Designing an antibody Fv against ComA

The binder covers a stretch of helix and the neighbouring loops on the transcriptional regulatory protein ComA from Bacilli, a surface that mixes polar and charged side chains with hydrophobic patches. All structures and shifts in binding described here come from computation, not experiment.

Target sequence: MESMISQDDPLSPQEKRILLGKSNQDIADTLYLSNGAVRNYTSSIFNKLSANNRVEAARIAKDKGWL

Starting Fv: VH: QVQLVQSGAEVKKPGSSVKVSCKASGGSFTRADIHWVRQAPGQGLEWIGRINLLLDTTNYNQKFKGRATITADKSTSTAYMELSSLRSEDTAVYYCARDGVDPDVGFAYWGQGTLVTVSS VL: QIQLTQSPSSLSASVGDRVTITCSASSSVFNMYWYQQKPGKAPKAWIYYTDNLASGVPSRFSGSGSGTDYTLTISSLQPEDFATYYCQQNGGTSHTFGGGTKVEIK

Predicted complex (target, then binder):
Amino acid sequence: MESMISQDDPLSPQEKRILLGKSNQDIADTLYLSNGAVRNYTSSIFNKLSANNRVEAARIAKDKGWL
Amino acid sequence: QVQLVQSGAEVKKPGSSVKVSCKASGGSFTRADIHWVRQAPGQGLEWIGRINLLLDTTNYNQKFKGRATITADKSTSTAYMELSSLRSEDTAVYYCARDGVDPDVGFAYWGQGTLVTVSS
Amino acid sequence: QIQLTQSPSSLSASVGDRVTITCSASSSVFNMYWYQQKPGKAPKAWIYYTDNLASGVPSRFSGSGSGTDYTLTISSLQPEDFATYYCQQNGGTSHTFGGGTKVEIK
């Protein structure tokens, strides 16, 4: 059976957790990251997905099967 | 190693269009965004737009919306930028550029530039 | 769409001087990116994620800022640092550049 896993998935497991978080502070606390690291991850995710906010980014990733 | 090679210099008349090509090699073409940036003589960098090849979407600087069209041919790993209704102030070097990934270091790879001269 | 205002547009400084360049965004951004460009050459990625140096960039360079206000600082200017520096918002759907700051020898 051919895998249903998305090809060319640009998101790491940690990036997916960050994308699904509610706020930068909540993500930082839950994942033991600095606020700066969460900001950098968020910026990278939004750039990769051509998105301007977390809701839009999550929708795009879900539509592509990356979430 | 990512390389971007652009088409040669062009001389155009006002009111015409120009289409600049950017052929990519190295790395995955479809995973990367291709951006277009121009620089008029003695002036700063101006972002024109990008194509996201994973999503097949484009975004443009508002200044160029309606005049710039960015496309790509995945079979030849080539991106294109077409600028219509040319004016003398469109005289510039046009660059294609590609993002670095993991980490996102910004525009890490640049083409050699294409001089477009618009003269009456 | 986000506008970036760089200050100053140019400056003259001597080797050894501390140089500070500012970049103000019209609305809040996540990060600021900086590029160095020398005449006749394509720009080089210089600072990413506001305060991270690109590979090969000397430690005398630093970046800082948040929200709308960002800076690039050269702690002790060297001869090879005379160039034009551009800030850029690089994320989402907007990737605009600042107007540039030309750093010249005094």
């Amino acid at each position: 059976m051919e895998s249903m896993i998305s090809q060319d998935d640009p998101l790491s497991p940690q990036e997916k957790r960050i994308l699904l978080g509610k706020s930068n502070q909540d993500i930082a606390d839950t994942l033991y990251l600095s606020n700066g690291a969460v900001r950098n991850y968020t910026s990278s995710i939004f750039n990769k997905l051509s998105a301007n906010n977390r809701v839009e980014a999550a929708r795009i990733a879900k539509d592509k099967g990356w979430l | 190693q990512v390389q971007l090679v652009q088409s040669g210099a062009e001389v155009k008349k006002p009111g015409s269009s120009v289409k600049v090509s950017c052929k990519a090699s190295g790395g995955s073409f479809t995973r990367a965004d291709i951006h277009w940036v121009r620089q008029a003589p003695g002036q700063g960098l101006e972002w024109i737009g990008r194509i996201n090849l994973l999503l097949d979407t484009t975004n443009y600087n508002q200044k160029f919306k309606g005049r710039a069209t960015i496309t790509a041919d995945k079979s030849t790993s080539t991106a294109y930028m077409e600028l219509s209704s040319l004016r003398s102030e469109d005289t510039a070097v046009y660059y294609c550029a590609r993002d670095g990934v993991d980490p996102d270091v910004g525009f890490a790879y640049w083409g050699q530039g294409t001089l477009v001269t618009v003269s009456s | 769409q986000i506008q970036l205002t760089q200050s100053p547009s140019s400056l003259s400084a001597s080797v050894g001087d501390r140089v500070t360049i500012t970049c103000s965004a019209s609305s809040s951004v996540f990060n600021m990116y900086w590029y160095q460009q020398k005449p006749g050459k394509a720009p080089k990625a210089w600072i990413y994620y506001t305060d991270n140096l690109a590979s090969g960039v000397p430690s005398r360079f630093s970046g800082s800022g948040s929200g709308t206000d960002y800076t690039l600082t050269i702690s002790s200017l060297q001869p090879e640092d005379f160039a034009t520096y551009y800030c850029q918002q690089n994320g989402g759907t907007s990737h605009t550049f600042g107007g540039g700051t030309k750093v010249e020898i005094k």

Binder residues carry HC for the heavy chain or LC for the light chain, and unprefixed residues belong to ComA. Numbering runs sequentially along each chain. Each trial is compared with the parent sequence, the best design up to that point.

Trial 1. Are HC D33A and LC G92L together favourable for binding?

Result: No, they are predicted to be highly unfavourable. In the parent sequence, HC D33 grazes N47, and LC G92 lies lightly against F46, N47 and the loop from S50 to N52. The variant cannot be placed reliably on ComA. Leucine may need room that glycine does not, though losing the aspartate could also matter.

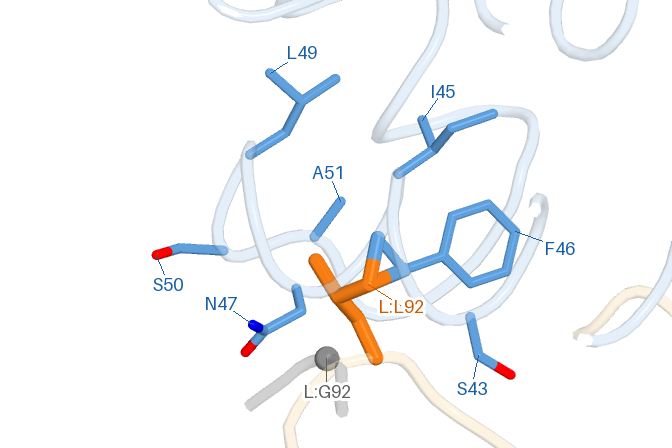
LC G92L near F46, N47 and S50, with the old side chain gray, the new one orange and target residues blue. Here and below, any dashes link polar atoms that lie close in one sampled model; the text follows the consensus of the predictions, so the two can differ.

Trial 2. Do HC D104N and LC G92T weaken the interaction?

Result: Yes, the computed interaction is far weaker. HC D104 hydrogen bonds to N47, and asparagine keeps its shape while removing its charge. Threonine adds a branched side chain at LC 92. No dependable binding arrangement emerges, and crowding at the former glycine is again a possible cause.

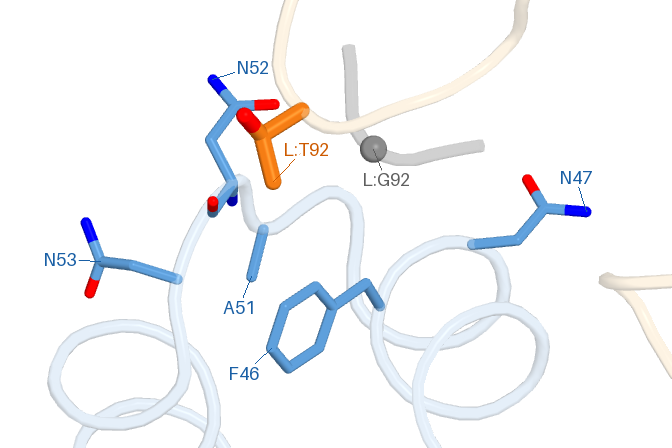
LC G92T, overlaid on the parent pose, near F46, N47 and N52.

Trial 3. Do LC Y33M and LC T93D make this a weaker binder?

Result: Yes, a much weaker one is predicted. LC Y33 only brushes S43, whereas LC T93 rests against N52 and hydrogen bonds to it through backbone and side chain. The variant's position is uncertain. An aspartate near the acidic E56 may be repelled, but its effect cannot be separated from the loss of the aromatic ring.

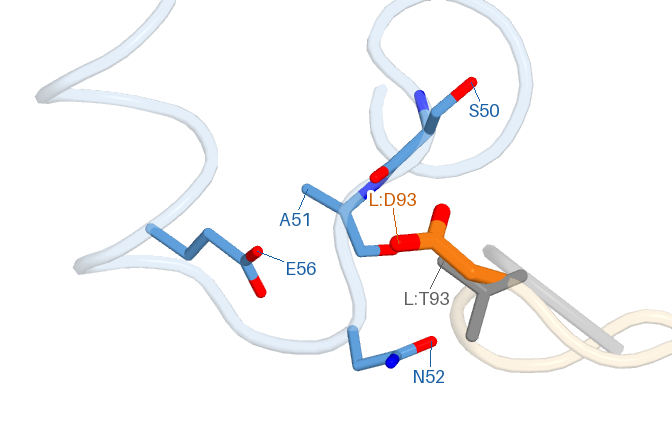
LC T93D, overlaid on the parent pose, near N52 and E56.

Trial 4. Do HC D33P and HC D104Y reduce the binder's hold on ComA?

Result: No, the modelled hold becomes far firmer. HC P33 grazes N47 much as the aspartate does. In CDR-H3, HC Y104 trades a hydrogen bond to N47 for packing against S44 and N47. Elsewhere, LC N31 gains a hydrogen bond to S43, and LC Y49 to the N40 backbone. The broad ring plausibly covers the helix better, although proline may also help by stiffening its loop. Both changes enter the parent sequence.

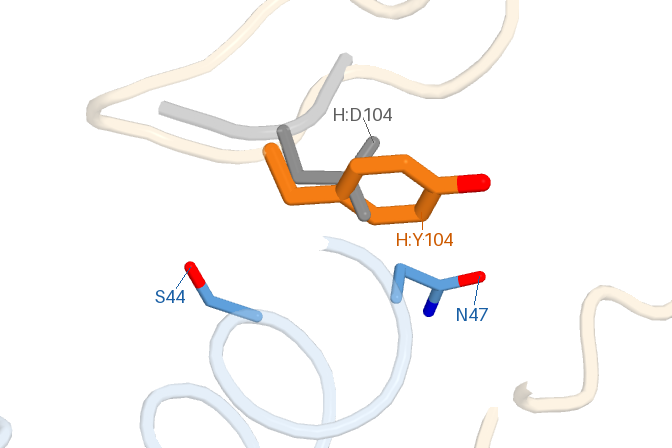
HC D104Y beside S44 and N47.

Trial 5. Is it favourable to combine HC D102K with LC Y49T?

Result: No, the prediction is unfavourable. HC D102 forms a salt bridge with K48, despite lying near the like-charged E15. Lysine gives this up and merely skims S12. LC T49 still touches and hydrogen bonds to N40. HC Y104 gains contacts with N40 and S43, but hydrogen bonds from LC F30 to R39 and LC N31 to N40 disappear. The losses apparently outweigh the gains.

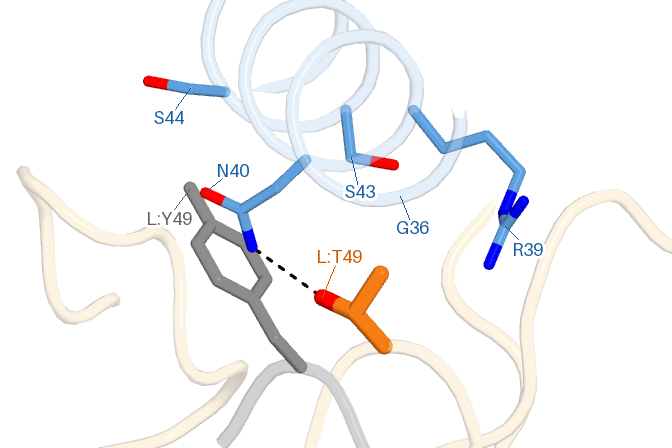
LC Y49T near R39, N40 and S43.

Trial 6. Do HC Y104F and LC Y49W weaken the interaction?

Result: Yes, they are predicted to weaken it greatly. Phenylalanine removes the hydroxyl from the ring covering S44 and N47. Tryptophan replaces a tyrosine that lies against N40 and bonds to its backbone. With no trustworthy placement for the variant, the contacts cannot show whether lost hydroxyls or added bulk are responsible.

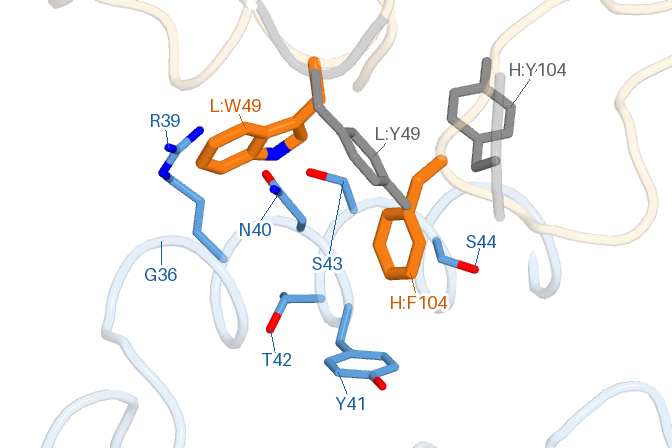
HC Y104F and LC Y49W, overlaid on the parent pose, near N40, S43 and S44.

Trial 7. Do HC R50Y and HC L54I make the Fv a weaker binder?

Result: Yes, far weaker by prediction. HC R50 hydrogen bonds to S50 and the N47 backbone, while HC L54 leans on P10 and bonds through its backbone to K64. The variant finds no convincing fit. Tyrosine may be a poor substitute for arginine's flexible hydrogen bond donors, and isoleucine's earlier branch may disturb CDR-H2.

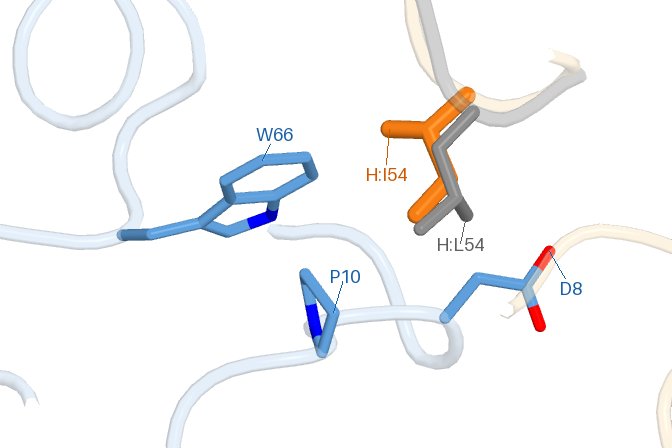
HC L54I near D8, P10 and W66.

Trial 8. Do LC F30L and LC T93Q loosen the hold on the target?

Result: No, the predicted hold is firmer. LC L30 keeps the backbone hydrogen bond to R39 and extends its packing from F46 to R39 and T42. LC Q93 retains the bonds to N52, packs against A51 in place of S50, and adds a hydrogen bond to E56, probably thanks to its longer reach. The LC G92 backbone also gains a bond to N47. Either change could account for the improvement, and both join the parent sequence.

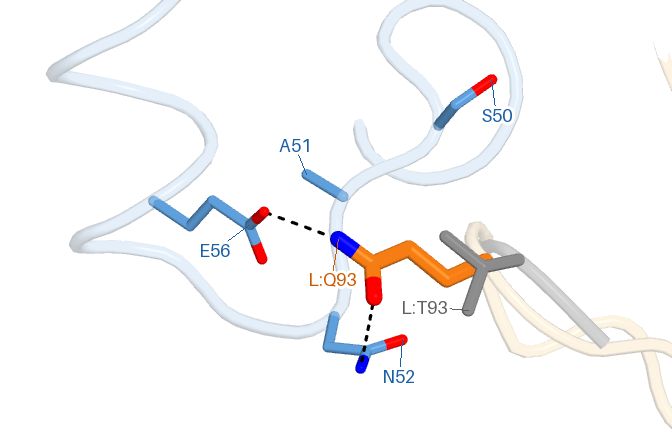
LC T93Q beside A51, N52 and E56.

Trial 9. Are HC P33Y and HC L55I favourable changes?

Result: No, the pair is computed to be unfavourable. Where proline makes only light contact, HC Y33 lies against K48 and bonds to its backbone, and HC R31 and HC R50 gain bonds too. However, HC I55 keeps L49, K64 and W66 but loses I60, HC V101 leaves K48, and HC L54 loses its bond to K64. New hydrogen bonds seem not to repay the disturbed packing.

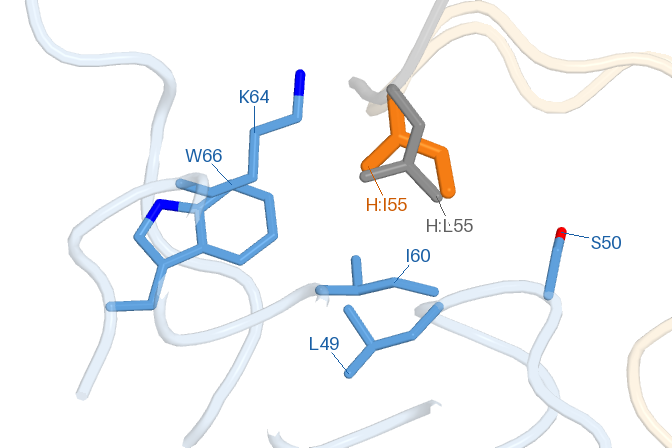
HC L55I among L49, I60, K64 and W66.

Trial 10. Do LC L30F and LC G91F weaken the interaction?

Result: Yes, the modelled interaction is much weaker. LC L30 fits against R39, T42 and F46, and LC G91 lightly touches N47, A51 and N52. The variant has no reliable placement. Since earlier designs accommodate LC F30, the new bulk at LC 91 is the likelier obstacle.

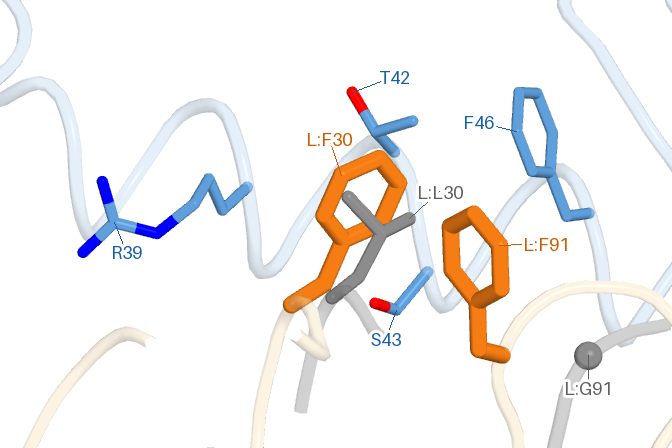
LC L30F and LC G91F, with R39, T42 and F46.

Trial 11. Do LC L30E and LC N90S yield a weaker binder?

Result: Yes, predicted binding falls steeply. LC E30 only brushes N24 and R39, giving up leucine's packing and backbone bond. LC S90 still hydrogen bonds to N47, as the backbone of LC N90 does. This suggests that the main cost is placing a carboxylate at the greasy patch by F46.

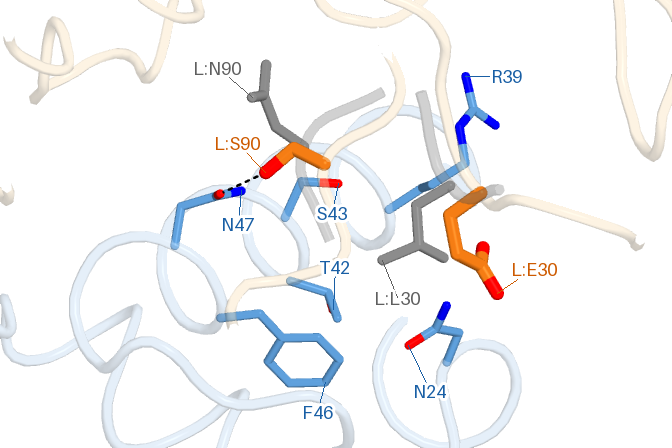
LC L30E and LC N90S near R39, F46 and N47.

Trial 12. Do HC L54I and LC L30F reduce how well the binder holds on?

Result: Yes, the computed hold is greatly reduced. HC I54 keeps P10 and reaches W66, but loses D8 and the backbone bond to K64. LC F30 keeps T42 and F46 but lets go of R39, and the LC N90 and LC G92 backbones lose their bonds to N47. Both replacements are hydrophobic, so shape probably matters at one or both sites.

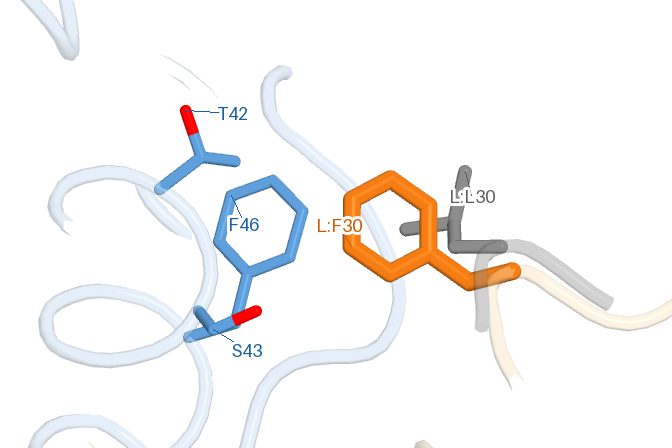
LC L30F near T42, S43 and F46, with the parent overlaid on the new pose.

Trial 13. Does pairing HC R50Y with LC Q93F favour binding?

Result: No, it is predicted to be very unfavourable. HC R50 hydrogen bonds to S50, and LC Q93 to N52 and E56. Phenylalanine cannot supply glutamine's side-chain bonds, which may contribute, but the modelled complex is too uncertain to show new contacts.

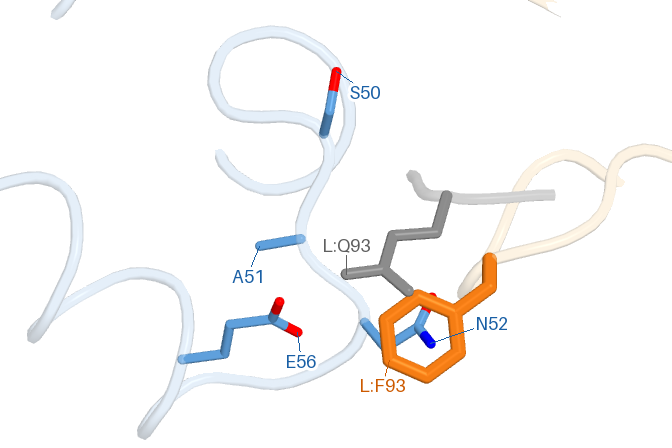
LC Q93F, overlaid on the parent pose, near N52 and E56.

Trial 14. Do HC D102E and HC Y104E weaken the interaction?

Result: Yes, severely, according to the prediction. HC E102 keeps its charge but loses the K48 salt bridge, and HC E104 scarcely reaches S44. HC V101 also leaves K48, and the CDR-L3 backbone bonds to N47 vanish. Charge alone seems insufficient at HC 102, and glutamate appears unable to cover the helix as tyrosine does.

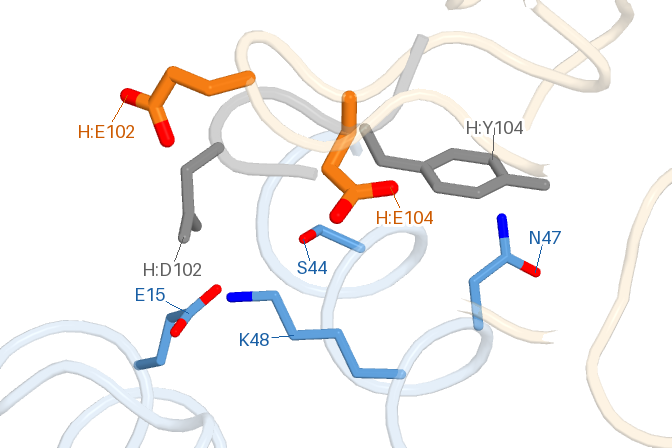
HC Y104E and HC D102E near E15, S44, N47 and K48.

Trial 15. Do LC G92A and LC Q93Y make this a weaker binder?

Result: Yes, it is expected to be far weaker. LC Y93 still hydrogen bonds to N52 and E56 and rests against both. However, the backbone bond at LC 92 moves from N47 to N52, while LC N90 and LC L30 lose theirs to N47 and R39. The added methyl, the larger ring or both may unseat the light chain loops.

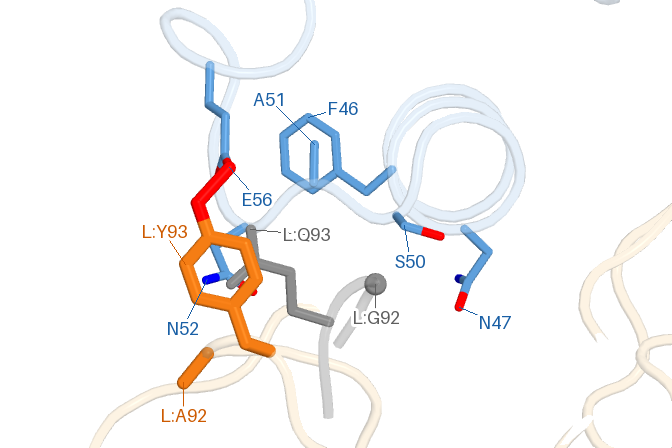
LC Q93Y and LC G92A near N47, N52 and E56.

Trial 16. Do HC L55Y and LC N90D lessen the binder's hold?

Result: Yes, the predicted hold drops sharply. HC L55 nestles among L49, I60, K64 and W66, and the LC N90 backbone bonds to N47. No credible arrangement is found for the variant. Tyrosine may overfill the leucine's site, and a new charge may unsettle CDR-L3.

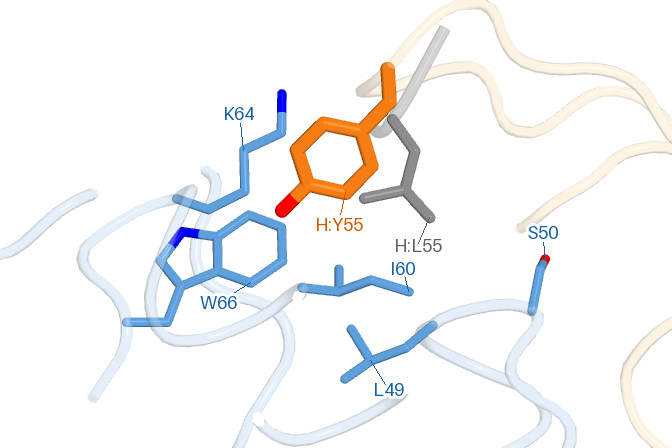
HC L55Y, overlaid on the parent pose, among L49, I60, K64 and W66.

Trial 17. Are HC Y104D and LC N90G favourable for binding?

Result: No, they are computed to be strongly unfavourable. HC D104 touches S44 and hydrogen bonds to N47, but no longer packs against N47. LC G90 makes no lasting contact. The binder shifts, with LC L30 leaving T42 and LC G92 losing its bond to N47. A smaller side chain on the helix and a more flexible light chain loop could both contribute.

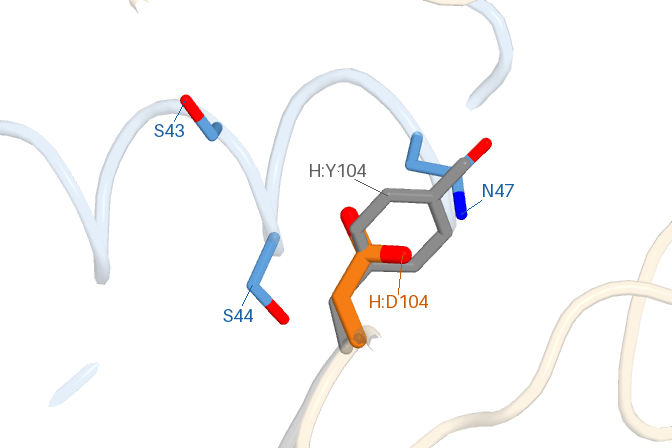
HC Y104D beside S43, S44 and N47.

Trial 18. Do HC Y104G and LC G92Q weaken the interaction?

Result: Yes, the modelled interaction is far weaker. Glycine removes the ring's packing against S44 and N47, and LC Q92 exchanges the backbone bond to N47 for a glancing touch on N52. LC L30 also leaves T42, and LC Y49 loses its bond to the N40 backbone, suggesting that the disruption spreads along the helix.

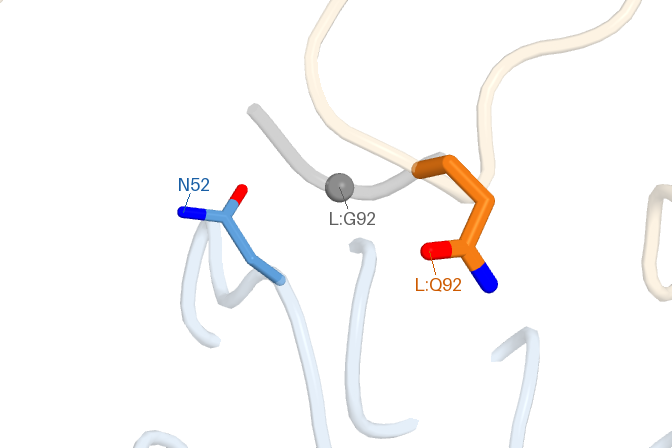
LC G92Q near N52, with the parent overlaid on the new pose.

The best design overall is that of trial 8, carrying HC D33P, HC D104Y, LC F30L and LC T93Q. It is predicted to bind far better than the start, and its modelled interface is moderately confident.

Final Fv: VH: QVQLVQSGAEVKKPGSSVKVSCKASGGSFTRAPIHWVRQAPGQGLEWIGRINLLLDTTNYNQKFKGRATITADKSTSTAYMELSSLRSEDTAVYYCARDGVDPYVGFAYWGQGTLVTVSS VL: QIQLTQSPSSLSASVGDRVTITCSASSSVLNMYWYQQKPGKAPKAWIYYTDNLASGVPSRFSGSGSGTDYTLTISSLQPEDFATYYCQQNGGQSHTFGGGTKVEIK

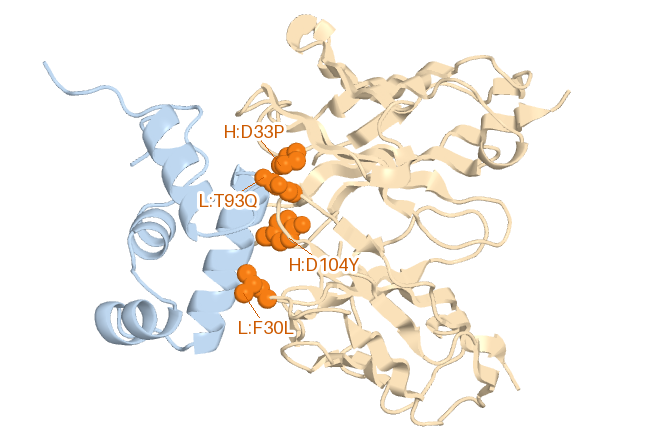
The final complex, with ComA pale blue, the binder pale orange and side chains that differ from the start as orange spheres.

The predictions favour a binder that covers the helix with well-fitted side chains: tyrosine at HC 104 over S44 and N47, alongside proline at HC 33, and leucine at LC 30 against R39, T42 and F46. Leucines at HC 54 and HC 55 suit P10 and the patch formed by L49, I60, K64 and W66. Polar contacts surround this packing, with HC D102 pairing with K48, HC R50 and HC N52 bonding to S50, LC N31 and LC Y49 engaging N40, and LC Q93 reaching N52 and E56.

Because the changes come in pairs, preferences at single positions remain inferences. The predictions favour keeping LC N90, LC G91 and LC G92, where the binder's backbone approaches N47. They disfavour side chains on those glycines, acids at HC 104, LC 30 or LC 93, aromatic rings at HC 50, HC 55 or LC 93, and even modest swaps that alter the branching of the CDR-H2 leucines or the reach of HC D102.